# Reshaping a minibinder against a VapC toxin

The target, a bacterial VapC family toxin from a type II toxin-antitoxin system: MKTKRLLDSYAVLAYLNGEPAAEAVEQAMKDAEDSGSSLLMSEINIGEVYYILSRKRGPEKADYFFDTILKGLPIEGLPVDFSLILQASRLKAKYPLSYADCFAAAQAIRSEASILTGDPEFKAVEELVTIEWLA

The starting design, a 75-residue minibinder: MKINLNKKEKKELKKIFSIASLIFYRGTIVFFAGGNSPDLNDPISQELKKLSEEELDILFKAYFKFFAFYKKVMQ

Modelled complex:
Amino acid sequence: MKTKRLLDSYAVLAYLNGEPAAEAVEQAMKDAEDSGSSLLMSEINIGEVYYILSRKRGPEKADYFFDTILKGLPIEGLPVDFSLILQASRLKAKYPLSYADCFAAAQAIRSEASILTGDPEFKAVEELVTIEWLA
Amino acid sequence: MKINLNKKEKKELKKIFSIASLIFYRGTIVFFAGGNSPDLNDPISQELKKLSEEELDILFKAYFKFFAFYKKVMQ
């Protein structure tokens, strides 16, 4: 009865930038790989990683991450349907989270997963979902 | 084609893949963060920092070939 773990864009960007949290994210990926499972991530948050990388490092680096690297990482992209959009929108209406963070929270709730993040905004939803703090 | 590995061969292949995935995960950080991160001082990371982006790309492509083969054999 292993708890599922969901990454937000903060976690992936910390990893790619070699920030102090990168070791914890790498270990989470290693643990998932060793157990034959994947970390979860909303496709909305994958899109965030793309545009942040594109802005900071150029579109060629962002394309390389998405087209080449991501396929080798033990990360399962979770698609977005309209019921998820509505669930995320209800969270946006009630909690001081960005809309993208509301998708991460909604995906985690739906999947019965914890959120692996260092983004302090997720303190707002600790009553709804378990947060595994990277920092 | 079917590949029939015994338990010993599967155990050895898993060990090799575990090392290969570590190299891939660390190589990814080196590729995106560059060679100056103080958190990448282990021996594997130090060797990866010597590689060009082109050399890292070749390494990653080799890893993907191995990863596909590993998944097929170990399922």

The site was mostly helical, with a hydrophobic patch formed by target Tyr15, Leu16, Phe65, Ile69 and Leu73, and charged residues such as Glu26, Lys30, Glu33 and Lys61. The binder covered it with helix 1, helix 3 and a loop. Every structure and binding outcome here came from a model's assessment of predicted interfaces, not from measurement. Each mutant was made from, and compared with, the best design so far, called the reference.

## F64I

F64I, in helix 3, made the design more likely to bind, by the model. Binder Phe64 had rested against target Thr68 and Gly72, whereas isoleucine met Thr68 and Lys71. Binder Lys61 also gained contact with target Thr68, and binder Tyr63 with target Gly72, so the smaller side chain may have let the helix settle closer. This mutant became the reference.

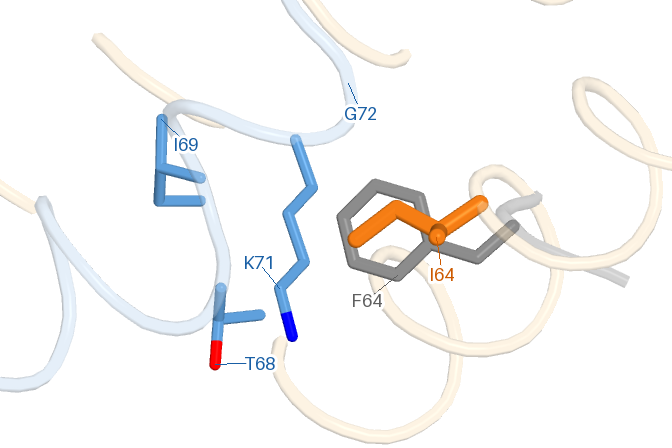
F64I, with the old side chain gray, the new one orange, and target Thr68, Ile69, Lys71 and Gly72 blue. Dashes in these pictures mark polar contacts in a single prediction; the text follows the consensus of the predictions, so the two can differ.

## I29F + A33Y + E53Y

The model judged I29F + A33Y + E53Y far less likely to bind. Binder Phe29 kept target Tyr15 and added Ala22, but binder Tyr33 lacked alanine's backbone hydrogen bond to target Leu16. In helix 3, Tyr53 gave up a salt bridge to target Lys61. The added rings may have crowded helix 1, though no single substitution could be blamed.

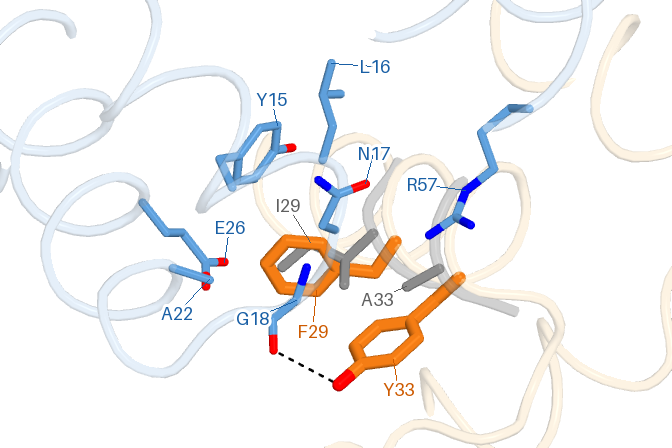
A33Y and I29F beside target Tyr15, Leu16, Asn17, Gly18 and Ala22.

## F24M + F31S + F32G

With F24M + F31S + F32G, all in helix 1, predicted binding became far less likely. Binder Phe24 had covered target Ile69, Gly72 and Leu73, Phe31 had lain against target Lys61 and Tyr64, and Phe32 had nestled among target Leu16, Leu53, Phe65 and Ile69. The methionine only grazed target Tyr64, while serine and glycine made no lasting contact. The binder adopted another pose, suggesting that the rings together had anchored it.

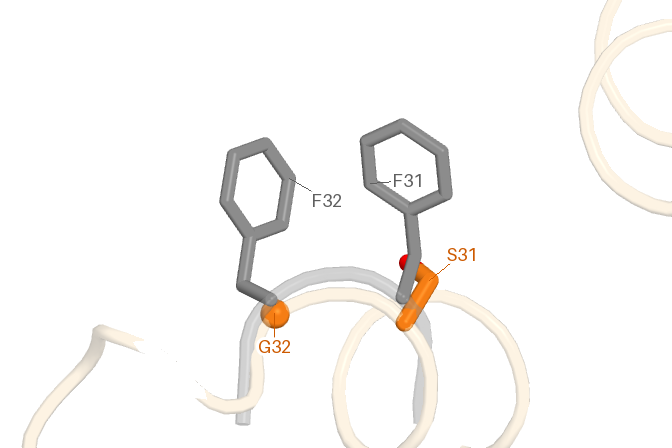
F32G and F31S, with the old binder laid onto the new pose and no target residue near enough to draw.

## Y25L

Y25L left the modelled chance of binding about the same. In helix 1, leucine kept tyrosine's backbone hydrogen bond to target Tyr15 and its contacts with Glu26, Met29 and Lys30, but no longer reached Leu73 or Pro74. New hydrogen bonds from binder Ser21 and Tyr63 to target Glu33 may have compensated. The reference kept tyrosine.

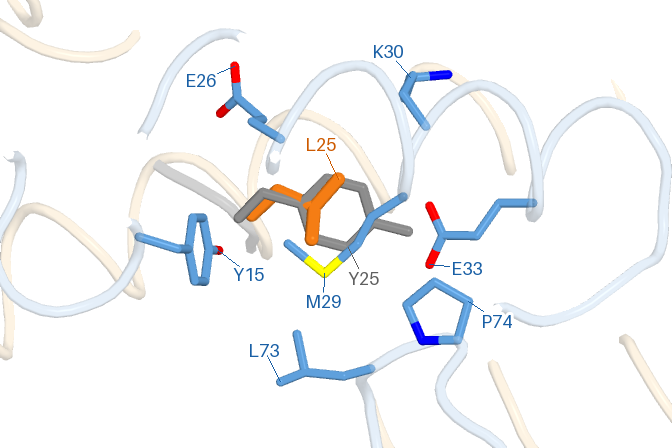
Y25L among target Tyr15, Glu26, Met29, Lys30, Leu73 and Pro74.

## F24W

The F24W mutant was less likely to bind, according to the model. Tryptophan retained phenylalanine's partners, reached target Thr68 and hydrogen-bonded to the backbone of target Ile69. However, binder Ser18 lost its backbone hydrogen bond to target Lys30, and the helix 3 contacts gained by Lys61 and Tyr63 disappeared. The larger ring perhaps fitted at its neighbours' expense.

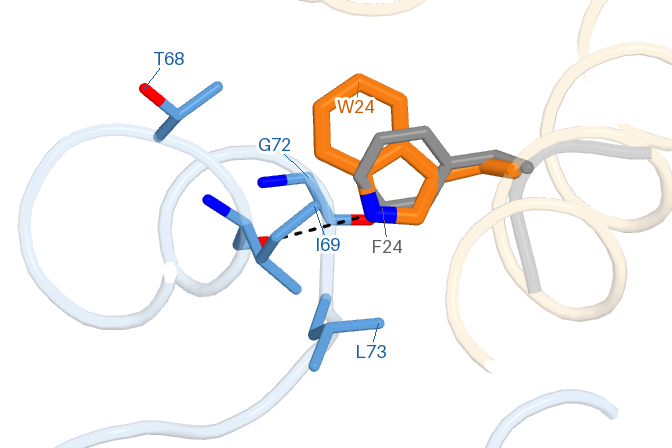
F24W against target Thr68, Ile69, Gly72 and Leu73.

## L22F + F31Y

L22F + F31Y, in helix 1, made little difference to the prediction. Binder Leu22 had only brushed target Glu26, and phenylalanine found no stable partner. Binder Tyr31 lay against target Lys61 and Tyr64 just as phenylalanine had, so its hydroxyl seemed tolerated. Neither substitution was kept.

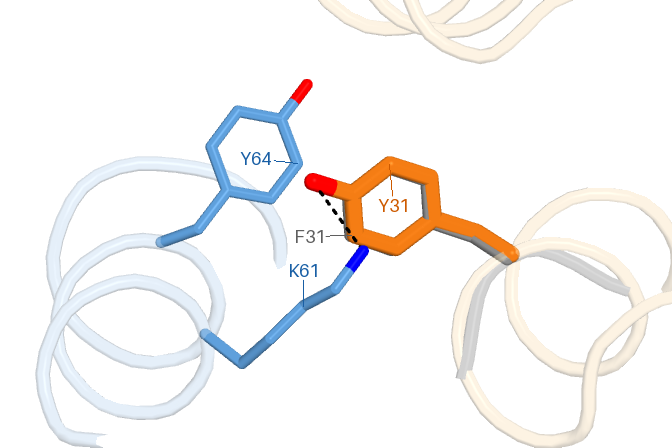
F31Y next to target Lys61 and Tyr64.

## K14M + D57H + I64E

Together, K14M + D57H + I64E lowered the computed likelihood of binding. In helix 1, Met14 could not replace lysine's hydrogen bond to the backbone of target Asp34. In helix 3, His57 preserved aspartate's interactions with target Tyr64, but Glu64 scarcely met target Thr68 and Lys71. Either the missing hydrogen bond or the swap of hydrophobic packing for a charge could have mattered.

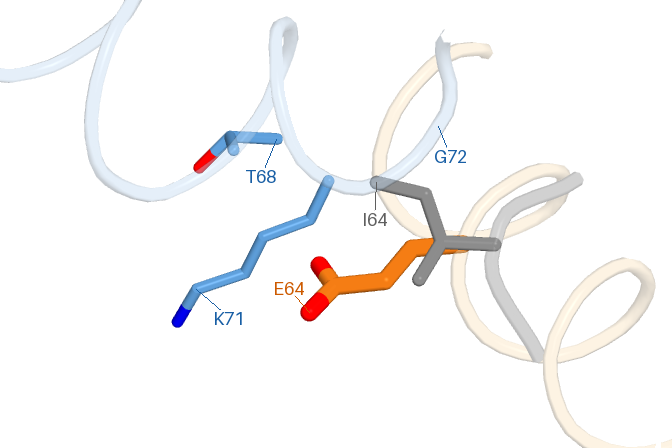
I64E near target Thr68, Lys71 and Gly72.

## D39V + E53Y

The model rated D39V + E53Y more likely to bind. In the binder's loop, Asp39 had skimmed target Gly18, Glu19 and Pro20, whereas valine sat against Gly18 and Glu23. Removing a negative charge near these glutamates plausibly helped, though that was not tested alone. Binder Tyr53 again forfeited the salt bridge to target Lys61, which thus appeared dispensable. Both substitutions entered the reference.

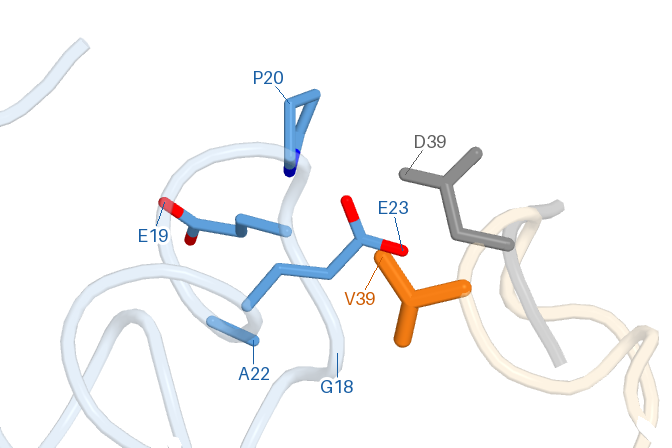
D39V alongside target Gly18, Glu19, Pro20 and Glu23.

## Y63H

Y63H, in helix 3, was about as likely to bind as the reference, by the model. Tyrosine had leaned on target Gly72, which the smaller histidine hardly reached. Binder Ser21 and Tyr25 gained hydrogen bonds to target Glu33, possibly offsetting that loss. The reference stood.

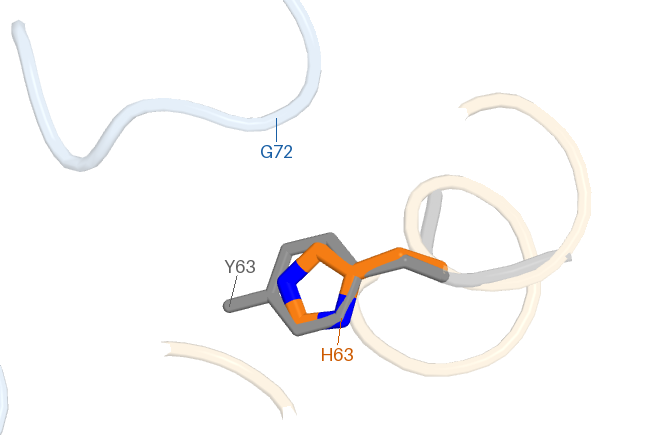
Y63H near target Gly72.

## Y25L + F67K + V73A

Predicted binding became more likely with Y25L + F67K + V73A. In helix 3, Phe67 had made only glancing contacts, whereas lysine formed a salt bridge with target Glu33 and a hydrogen bond to the backbone of target Gly72. Binder Ser21 and Tyr63 also engaged that glutamate, although binder Lys14 let go of target Asp34.

Binder Leu25 behaved as it had alone, when the outcome was unchanged, and binder position 73 had no lasting contact before or after. Lysine was therefore the likeliest contributor, but no mutant isolated it. All three substitutions were carried forward.

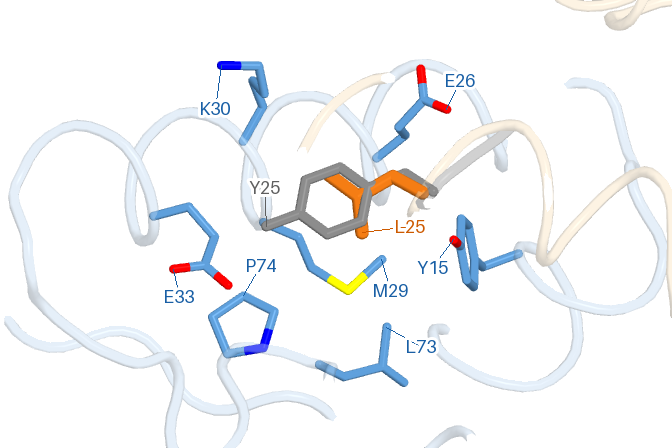
Y25L with target Tyr15, Glu26, Met29, Lys30 and Glu33.

## G27A + I64L

The model saw little change with G27A + I64L. Binder position 27 stayed off the target as either glycine or alanine. Binder Leu64 met target Thr68 and Lys71 as isoleucine had, suggesting that either aliphatic shape fitted, although binder Ser21 and Lys61 lost some packing. The pair was not adopted.

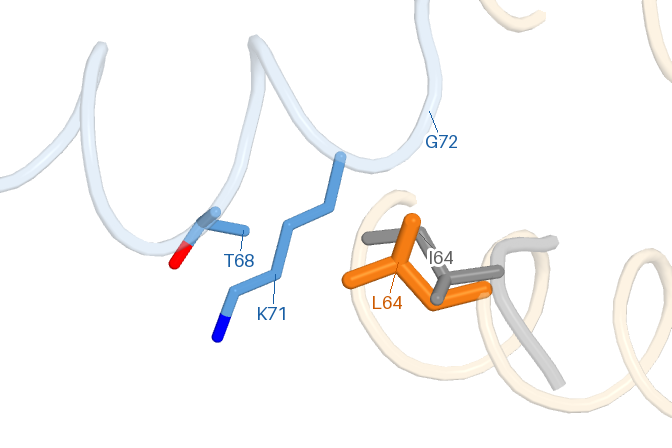
I64L beside target Thr68, Lys71 and Gly72.

## K61L

K61L, in helix 3, also left the predicted likelihood of binding about level. Lysine had lain against target Thr68, which leucine only grazed, and target Glu33 exchanged packing with binder Ser21 for packing with binder Lys67. The threonine contact seemed to matter little, and the reference was unchanged.

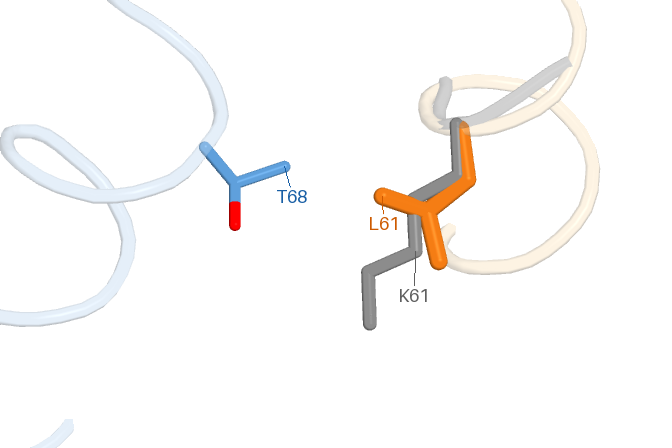
K61L next to target Thr68.

## S18R + T28V

With S18R + T28V, in helix 1, the design was roughly as likely to bind in the model. Arginine traded serine's hydrogen bonds to target Lys30 and Asp34 for a salt bridge with Asp34. Binder Val28 kept target Tyr15 and gained Ile69, while binder Phe24 lost that isoleucine. The exchanges apparently cancelled, and neither substitution was retained.

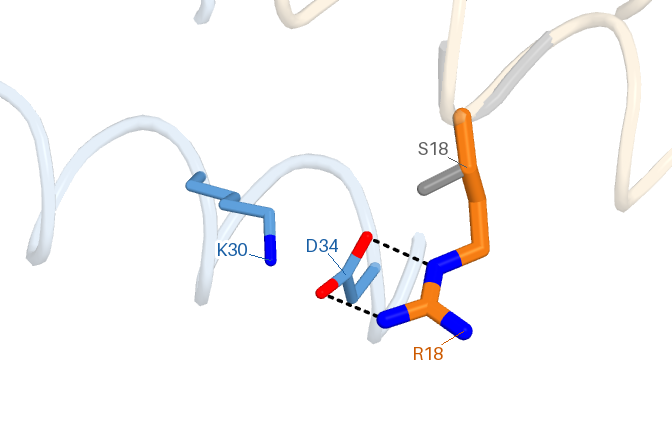
S18R with target Lys30 and Asp34.

## F32D + Y53Q

F32D + Y53Q was far less likely to bind, by the model, which could not place this binder reliably. Binder Tyr53 had made only marginal contact with target Lys61, but binder Phe32 had nestled among target Leu16, Lys61, Phe65 and Ile69. Putting a short, charged aspartate into that largely hydrophobic pocket was the more plausible cause, though there were no dependable new contacts to inspect.

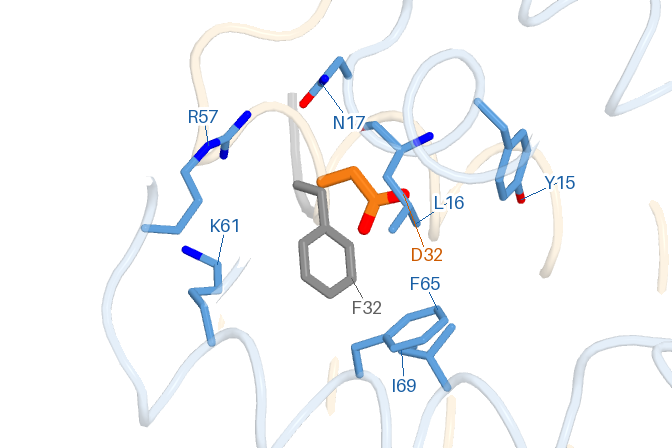
F32D laid onto the earlier design's pose, with target Leu16, Arg57, Lys61, Phe65 and Ile69.

## F24I + I29L + K67N

The computed chance of binding fell with F24I + I29L + K67N. Binder Leu29 still met target Tyr15, but binder Ile24 abandoned the ring's contacts with target Ile69, Gly72 and Leu73. The shorter, neutral Asn67 lost lysine's salt bridge to target Glu33 and its hydrogen bond to Gly72. The losses at either position could have contributed.

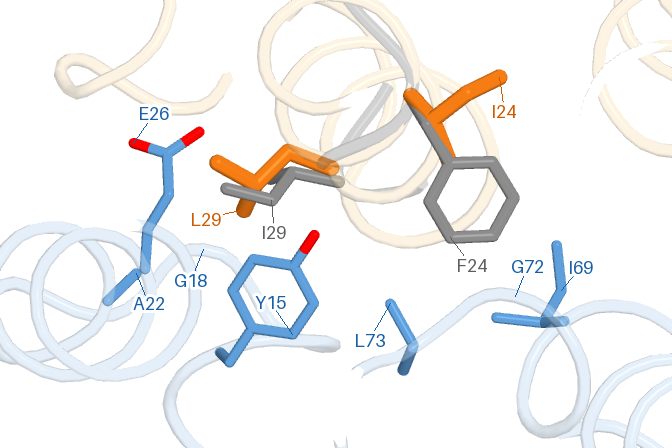
I29L and F24I with target Tyr15, Ile69, Gly72 and Leu73.

## S21K + L25N + A33Q

S21K + L25N + A33Q, all in helix 1, came out less likely to bind in the model. Binder Lys21 gained a salt bridge to target Asp34, but binder Ser18 lost its hydrogen bonds to target Lys30 and Asp34. The polar Asn25 shed leucine's contacts with target Met29 and Lys30, while binder Gln33 stayed against target Asn17. The new charge pair seemingly could not repay these losses.

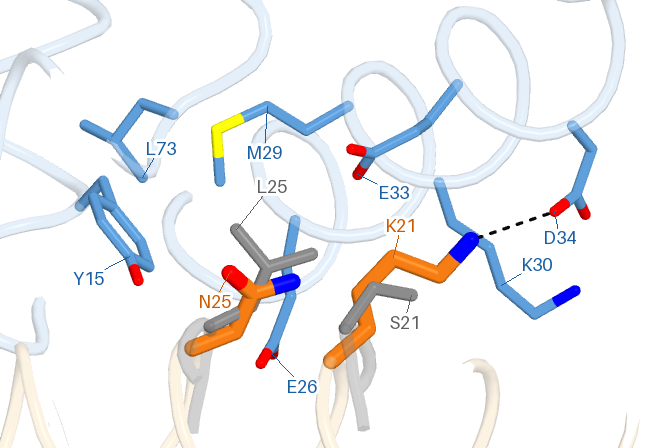
L25N and S21K among target Glu26, Met29, Lys30, Glu33 and Asp34.

## What this target wants from a binder

The best design carried Y25L + D39V + E53Y + F64I + F67K + V73A and was far more likely to bind than the start, by the model.

Its sequence: MKINLNKKEKKELKKIFSIASLIFLRGTIVFFAGGNSPVLNDPISQELKKLSYEELDILFKAYIKFKAFYKKAMQ

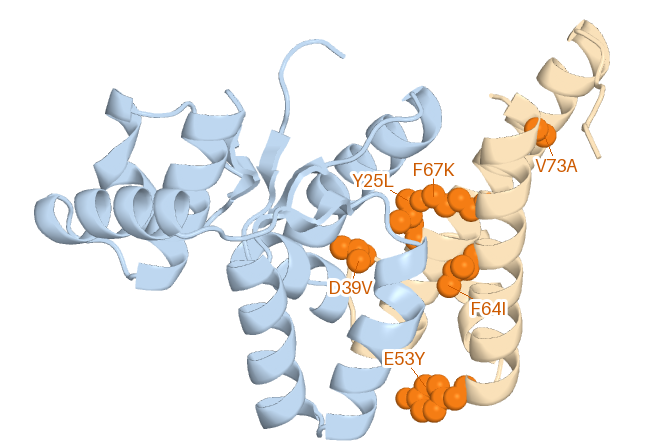
The whole final complex, with the target pale blue, the binder pale orange and the side chains that differ from the start as orange spheres.

The predictions favored a hydrophobic core on helix 1: Phe24 over target Ile69 and Leu73, Phe32 beside target Leu16 and Phe65, an aromatic ring at binder position 31, and leucine or tyrosine at 25. Around that core, they favored binders with valine at loop position 39, isoleucine or leucine at 64, and lysine at 67 facing target Glu33, although the valine and lysine only arrived alongside other changes. Binder positions 61 and 63 tolerated the replacements tried.

The predictions disfavored tryptophan at binder position 24. With less certainty about individual causes, they also argued against smaller side chains at 24, removing the ring at 32, polar or acidic residues at 25 and 64, and bulky rings at 29 and 33 together.